# Fitting a helical minibinder to dihydrofolate reductase

This site on an ascomycete dihydrofolate reductase poses a mixed chemical problem. Aromatic and aliphatic side chains lie among arginines and lysines, and much of the surface is built from loops. A binder must cover nonpolar groups while accommodating charges and backbone atoms that would otherwise be solvated by water.

The target sequence: MAGGKIPIVGIVACLQPEMGIGFRGGLPWRLPSEMKYFRQVTSLTKDPNKKNALIMGRKTWESIPPKFRPLPNRMNVIISRSFKDDFVHDKERSIVQSNSLANAIMNLESNFKEHLERIYVIGGGEVYSQIFSITDHWLITKINPLDKNATPAMDTFLDAKKLEEVFSEQDPAQLKEFLPPKVELPETDCDQRYSLEEKGYCFEFTLYNRK

The starting design, a 75-residue helical minibinder: QSLLEELRRLLEENREKEGPENKKSYMADAAMELFAANGVDKEDAQDFIFHFFASGQDDEDKLLDAAVDFVRSFQ

This is the structural model for those sequences.
Amino acid sequence: MAGGKIPIVGIVACLQPEMGIGFRGGLPWRLPSEMKYFRQVTSLTKDPNKKNALIMGRKTWESIPPKFRPLPNRMNVIISRSFKDDFVHDKERSIVQSNSLANAIMNLESNFKEHLERIYVIGGGEVYSQIFSITDHWLITKINPLDKNATPAMDTFLDAKKLEEVFSEQDPAQLKEFLPPKVELPETDCDQRYSLEEKGYCFEFTLYNRK
Amino acid sequence: QSLLEELRRLLEENREKEGPENKKSYMADAAMELFAANGVDKEDAQDFIFHFFASGQDDEDKLLDAAVDFVRSFQ
């Protein structure tokens, strides 16, 4: 009776130590290996009969030219208070619109529990502000510039204090076990961390679980 | 013939075809053509488009750098 709910996972790349996630509505980095990780993590499943869902804010969704959305092989879930209905599913395009995060999650649980492996929350500052109370896990790519003098400016941040109060960083082996096995991770460094250097940044893939 | 020169040409062609007011559309189309011509599979290419625009970019010079770097990451 107490069946497992669909795990809700925040996913974000952020600049350390302030956990910067944006500047003037954009990102100062484009890291091919991080993009590949994002695609593999959000697209691949351990159960081949299931898909993942991606929750994003309407501004993030609308930033994409219409012919290039939805993202393939994943249920795209768009949240906005401006939507009239609590849940609208376009099955052919694999798109869901919902007027709130709570309504979206409730309806995904009610209607897609047997079809969804994980619910990823992937963007929009308005969405991130809502989700610490509801997420079970966070996949956080921790980014540091290799040259401290080339540190990009940030004006949007994940709440690092709240993250550490509510979630605990897991060992790298637990990250590997958490991910579907076909997700490619870099070779570990001398401290057994999944890290790499690219385009002037060093970044590490990490997992946080709710305490 | 450099990937930068190829993408500049594709940007000009798609801008003419779609109109300058459709900037995000012709930028995305140009990048997708570059990716297809250089062996990037469709799913990776579509995710690039998502990440580029979701990061708040609509600057052609930024697309030139990002898309060329992306193609090179598969070579």

All structures and effects on binding described here come from computation, not experiment. Each step edits the running best, initially the starting design, and is compared with it.

## Step 1: p.Phe48Asp

The p.Phe48Asp variant scores below the starting design and is dropped. Binder Phe48, in helix 3, rests against target Met35. Aspartate keeps that contact and adds a salt bridge to target Arg30, but binder Phe50 loses touch with target Phe38 and Thr60. The new ion pair apparently cannot make up for the ring.

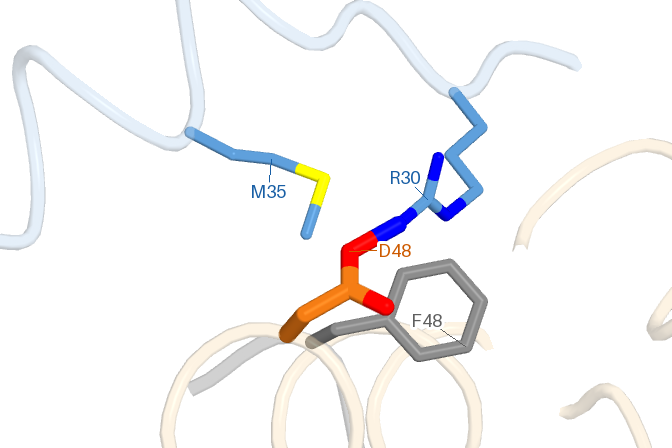
The p.Phe48Asp edit beside target Arg30 and Met35, with the old side chain gray, the new one orange and target residues blue. In every panel, a dashed line is a polar contact in that particular model; only those that persist from model to model count as bonds in the text.

## Step 2: p.Phe50Lys

The edit p.Phe50Lys is predicted to be severely damaging. Binder Phe50 projects from helix 3 into a largely nonpolar pocket formed by target Phe38, Met56, Thr60, Ile64, Leu71 and Ile122. With lysine, no reliable complex emerges, plausibly because burying a charge there is costly. Phenylalanine stays.

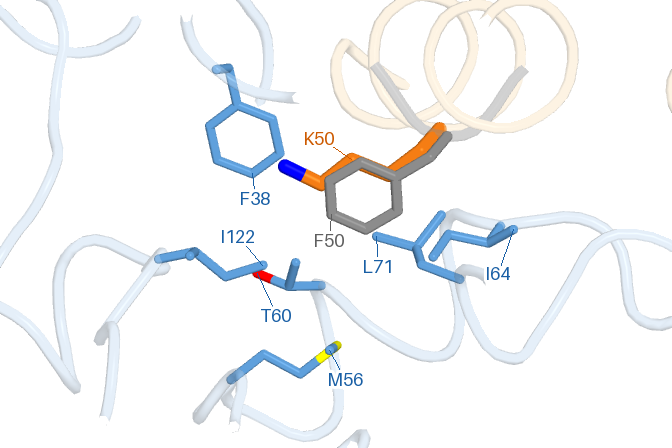
The p.Phe50Lys edit with target Phe38, Met56, Thr60, Ile64, Leu71 and Ile122.

## Step 3: p.Glu43Leu/p.Gly56Thr/p.Lys62Trp

Together, p.Glu43Leu/p.Gly56Thr/p.Lys62Trp are predicted to be tolerated, scoring about level with the running best. Binder Leu43 in helix 3 settles against target Arg39 and Pro72, and binder Trp62 in helix 4 against target Arg30, where the old side chains make only glancing contact. Thr56, in a binder loop, finds no lasting partner, while binder Ser73 gains hydrogen bonding to target Lys36. The added contacts bring no clear benefit, and the edits are not kept.

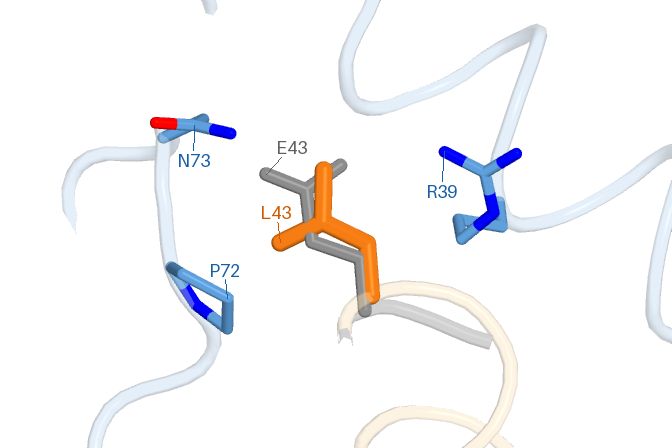
The p.Glu43Leu edit near target Arg39, Pro72 and Asn73.

## Step 4: p.Ala28Met/p.Asp29Gln/p.Ala54Lys

With p.Ala28Met/p.Asp29Gln/p.Ala54Lys, the design scores far below the running best and is discarded. In the binder's helix 2, Ala28 originally meets target Phe68 and Asp29 pairs with target Lys67; in its helix 3, Ala54 grazes target Thr60 and Ser63. The variant cannot be placed with confidence. Added bulk and the lost negative charge are both possible causes.

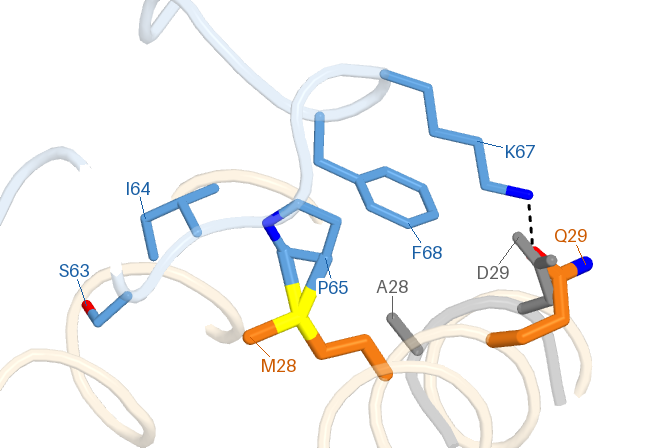
The p.Ala28Met/p.Asp29Gln edits with target Ser63, Ile64, Pro65, Lys67 and Phe68.

## Step 5: p.Ala54Lys

Alone, p.Ala54Lys is predicted to be damaging, and it is rejected. The new residue makes a backbone hydrogen bond to target Ser63, but binder Lys24 loses its own bond to that serine, and binder Ala66 parts from target Arg30. A long side chain here may shift the binder's seating. The milder penalty suggests that the helix 2 edits contribute to the result of step 4.

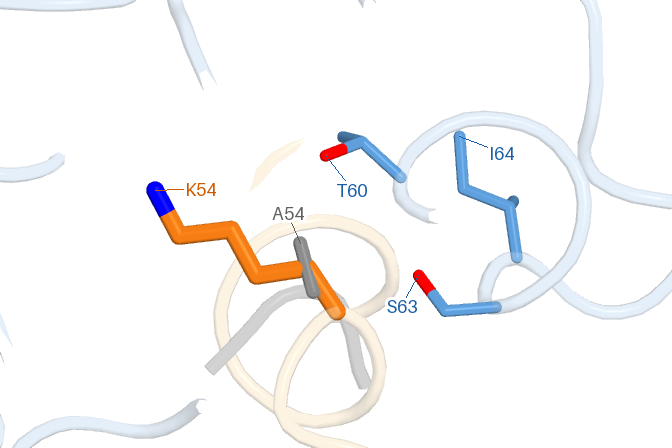
The p.Ala54Lys edit beside target Thr60, Ser63 and Ile64.

## Step 6: p.Glu16Ala/p.Ala28Pro

The pair p.Glu16Ala/p.Ala28Pro scores above the starting design and becomes the running best. Binder Pro28 keeps alanine's contact with target Phe68 and also reaches target Pro65, so its compact ring seems to suit this nonpolar patch of loop. Binder position 16, in helix 1, has no persistent target contact before or after, although its contribution cannot be separated from proline's.

Other contacts adjust. Binder Lys24 moves its hydrogen bond from the backbone of target Ser63 to that of Glu62, binder Gln46 meets target Phe68, and binder Asp47 meets target Met35. Binder Phe50 gives up target Thr60 and Ile122.

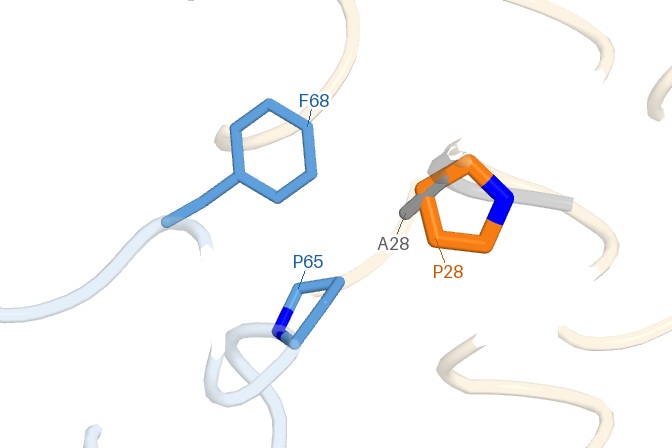
The p.Ala28Pro edit with target Pro65 and Phe68.

## Step 7: p.Phe50Ala

The p.Phe50Ala variant scores far below the new running best. Alanine still touches target Ile64 and Leu71 but no longer reaches target Phe38. Contacts elsewhere rearrange, with binder Pro28 leaving target Pro65. Taken with step 2, this suggests that the pocket needs a side chain both large and nonpolar, and phenylalanine is retained.

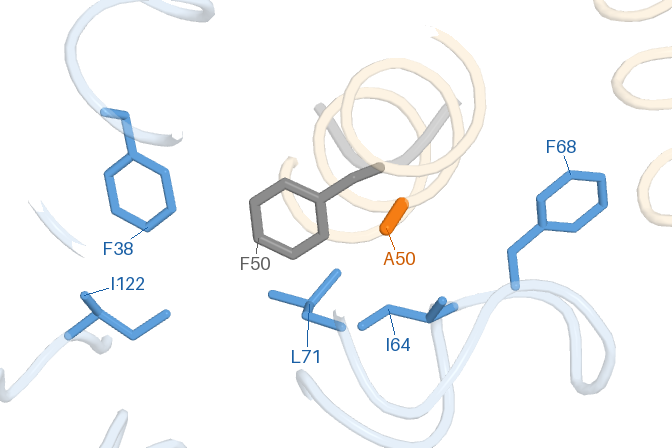
The p.Phe50Ala edit among target Phe38, Ile64, Phe68, Leu71 and Ile122.

## Step 8: p.Asp29Asn/p.Glu43Leu

The combination p.Asp29Asn/p.Glu43Leu is predicted to be damaging and is set aside. In the running best, binder Asp29 and Glu43 form salt bridges with target Lys67 and Arg39, respectively. Asparagine only brushes target Lys67 and Phe68, while leucine lies against target Arg39 and Pro72 with no charge to offer. Lost charge pairing is a likely cause. Leucine's tolerance in step 3 hints that position 29 matters more, but the backgrounds differ.

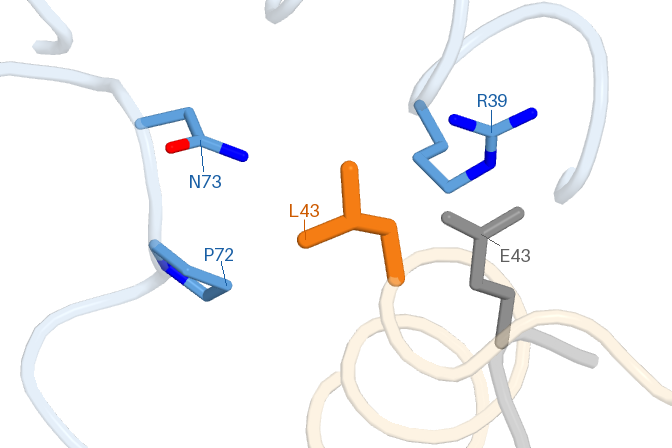
The p.Glu43Leu edit with target Arg39, Pro72 and Asn73.

## Step 9: p.Glu43Arg

Reversing the charge through p.Glu43Arg gives a design that scores far below the running best, so glutamate stays. The salt bridge to target Arg39 gives way to marginal contact with target Arg39, Pro72 and Asn73, and binder Asp47 loses target Met35. Repulsion between the arginines could explain why this fares worse than either variant containing leucine here.

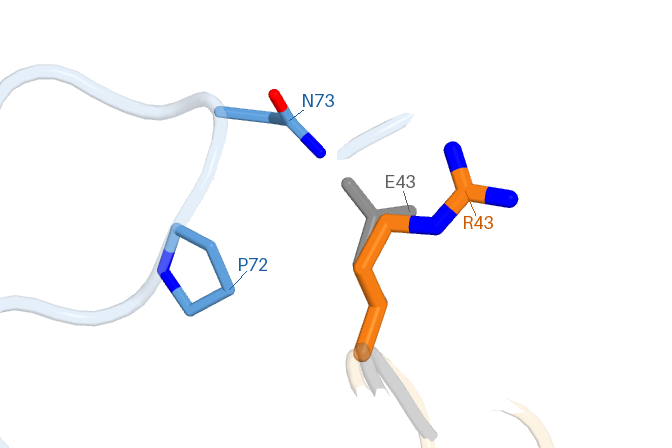
The p.Glu43Arg edit near target Pro72 and Asn73, with the old binder superimposed on the new pose.

## Step 10: p.Phe48Leu

The edit p.Phe48Leu is predicted to be strongly damaging and is not adopted. In the running best, binder Phe48 now lies against target Arg30, whereas leucine scarcely reaches target Arg30 or Met35. An aromatic ring offers a broad, polarizable face to arginine and methionine, which may be what leucine lacks.

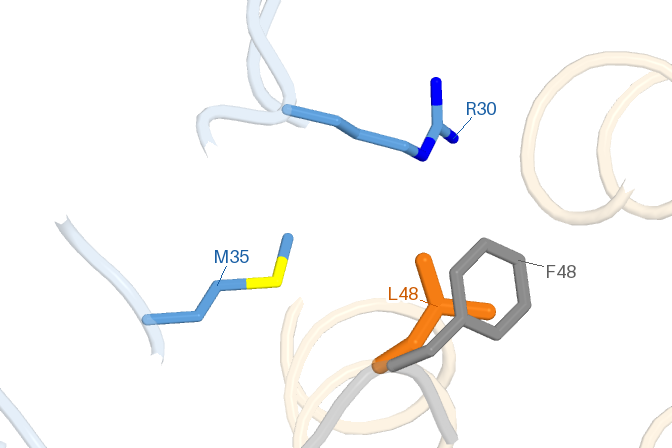
The p.Phe48Leu edit beside target Arg30 and Met35.

## Step 11: p.Phe48Ile

With p.Phe48Ile, the design again scores far below the running best. The ring that meets target Arg30 is gone, and the modelled complex is too uncertain for new contacts to be read. Aspartate, leucine and isoleucine all fall short, suggesting that the ring's shape matters beyond simple hydrophobicity. Binder Phe48 remains.

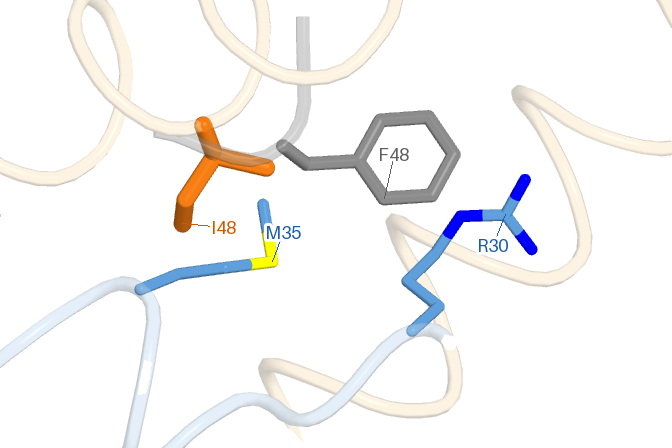
The p.Phe48Ile edit with target Arg30 and Met35.

## Step 12: p.Glu43Asp/p.Phe48Ile/p.Phe50Tyr

The set p.Glu43Asp/p.Phe48Ile/p.Phe50Tyr is predicted to be severely damaging and is discarded. It shortens the acid paired with target Arg39, removes the ring beside target Arg30, and adds a hydroxyl to the ring among target Phe38, Ile64 and Leu71. No dependable binding geometry results. Since p.Phe48Ile does as much alone, the step says little about the other two edits.

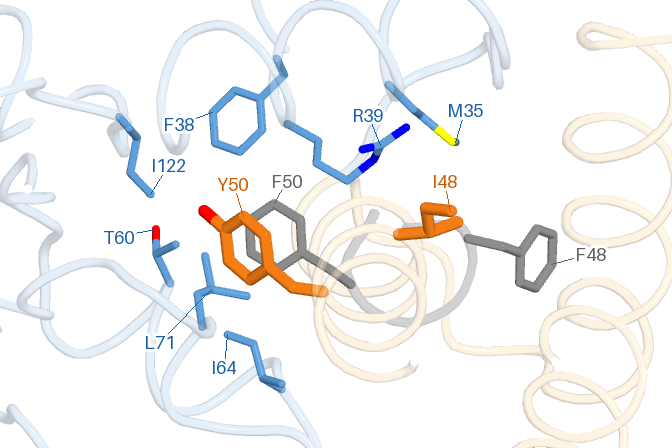
The p.Phe48Ile/p.Phe50Tyr edits with target residues including Met35, Phe38, Ile64 and Leu71.

## Step 13: p.Ala66Gln

The edit p.Ala66Gln is predicted to be advantageous and joins the running best. Binder Ala66, in helix 4, simply touches target Arg30. Glutamine preserves the contact and adds a hydrogen bond to that arginine, while binder Ser73 gains one to target Lys199. The longer side chain probably helps by bringing an amide oxygen within reach of the arginine's donors.

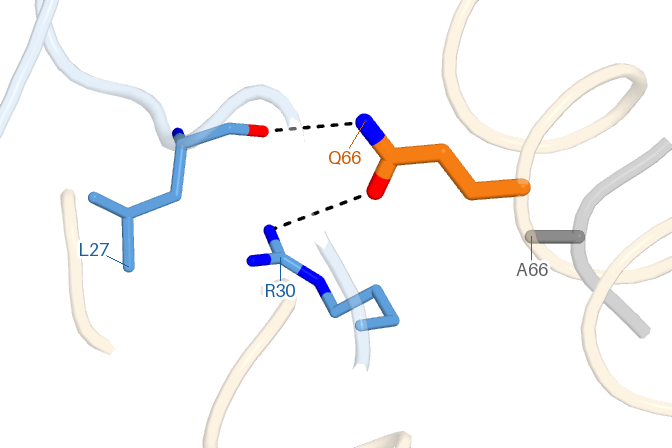
The p.Ala66Gln edit beside target Leu27 and Arg30.

## Step 14: p.Lys24Arg/p.Gln46Arg/p.Phe70Tyr

The p.Lys24Arg/p.Gln46Arg/p.Phe70Tyr variant scores above the running best and replaces it. In helix 2, binder Lys24 by now only leans on target Ser63; arginine adds a hydrogen bond to that residue's backbone. Binder Arg46 in helix 3 keeps the contact with target Phe68, and binder Tyr70 in helix 4 keeps those with target Pro32 and Met35. The gain comes even though binder Glu43 loses its salt bridge to target Arg39. The new hydrogen bond may contribute, but no edit is tested separately.

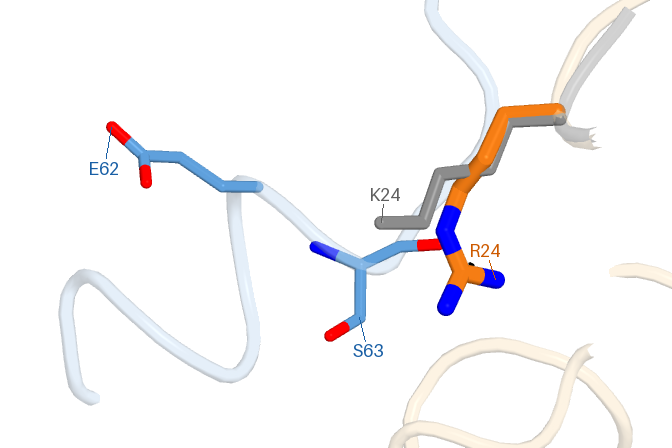
The p.Lys24Arg edit with target Glu62 and Ser63.

## Step 15: p.Asp44Ser/p.Phe53Met/p.Asp69Glu

Combined, p.Asp44Ser/p.Phe53Met/p.Asp69Glu score far below the running best and are dropped. In helix 3, binder Ser44 forfeits aspartate's salt bridge to target Arg39. Binder Met53 touches target Pro65 as phenylalanine does, but binder Ile49 loses that proline. In helix 4, binder Glu69 preserves the salt bridge and backbone hydrogen bond to target Lys199. The helix 3 edits therefore look the likelier causes.

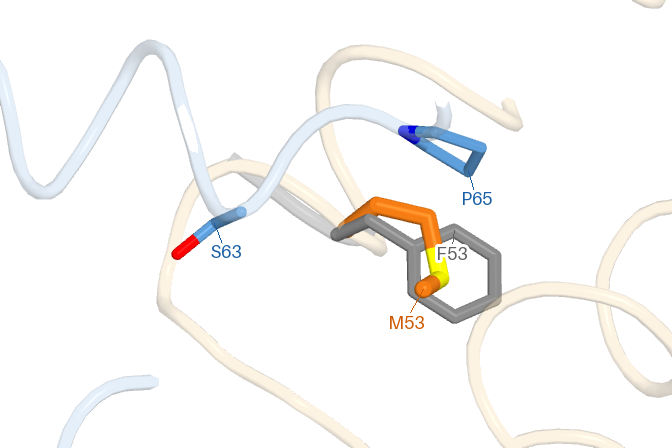
The p.Phe53Met edit near target Ser63 and Pro65.

## Step 16: p.Phe53Val

The single edit p.Phe53Val is predicted to be strongly damaging and is rejected. Valine still meets target Pro65, and binder Glu43 regains its salt bridge. However, binder Ile49 again loses target Pro65, and binder Phe48 and Phe52 both leave target Arg30. As with methionine, the losses appear at neighbouring positions, suggesting that the ring helps seat helix 3 as a whole.

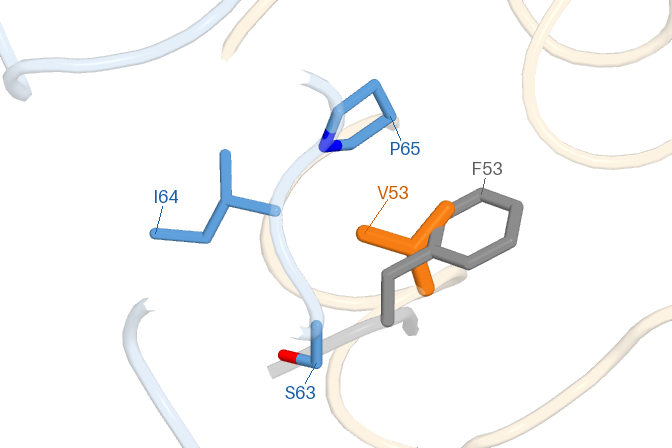
The p.Phe53Val edit with target Ser63, Ile64 and Pro65.

## Step 17: p.Asp47Asn

The p.Asp47Asn variant scores below the running best and is not kept. Binder Asp47, in helix 3, touches target Met35 and forms a salt bridge with target Arg39. Asparagine stays against the arginine and hydrogen bonds to the methionine's backbone, but the ion pair is gone. Binder Phe52, Ser73 and Phe74 also lose interactions with target Arg30, Lys199 and Pro32, respectively. Because the two side chains are so similar in size, charge is the probable difference.

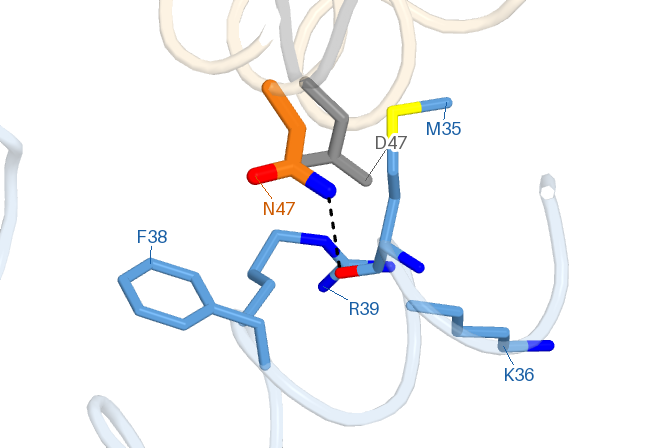
The p.Asp47Asn edit among target Met35, Lys36, Phe38 and Arg39.

## The resulting design and what the site favors

The best design overall comes from step 14. It carries p.Glu16Ala/p.Lys24Arg/p.Ala28Pro/p.Gln46Arg/p.Ala66Gln/p.Phe70Tyr, scores far above the start and has a confidently predicted interface.

Its sequence: QSLLEELRRLLEENRAKEGPENKRSYMPDAAMELFAANGVDKEDARDFIFHFFASGQDDEDKLLDQAVDYVRSFQ

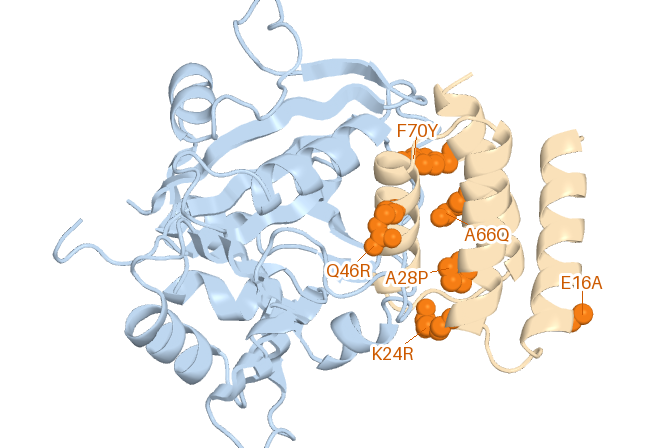
The final complex, with the target pale blue, the binder pale orange and side chains that differ from the start as orange spheres.

The predictions favor an aromatic core on the binder's helix 3: Phe48 against target Arg30, Phe50 among target Phe38, Ile64 and Leu71, and Phe53 on target Pro65. Around it they favor acids facing the target's basic groups. The evidence is clearest for binder Asp47 opposite target Arg39; support for binder Asp29 and Asp44 comes only from combined edits.

On the flanking helices, the predictions favor a hydrogen-bonding glutamine at binder position 66, beside target Arg30 and the backbone of target Leu27. Compact binder Pro28 against target Pro65 and Phe68, and binder Arg24 donating to the backbone of target Ser63, are favored as members of groups. The binder changes to avoid are aliphatic or charged replacements for the three core rings, a positive charge at position 43 or 54, and neutralizing Asp47.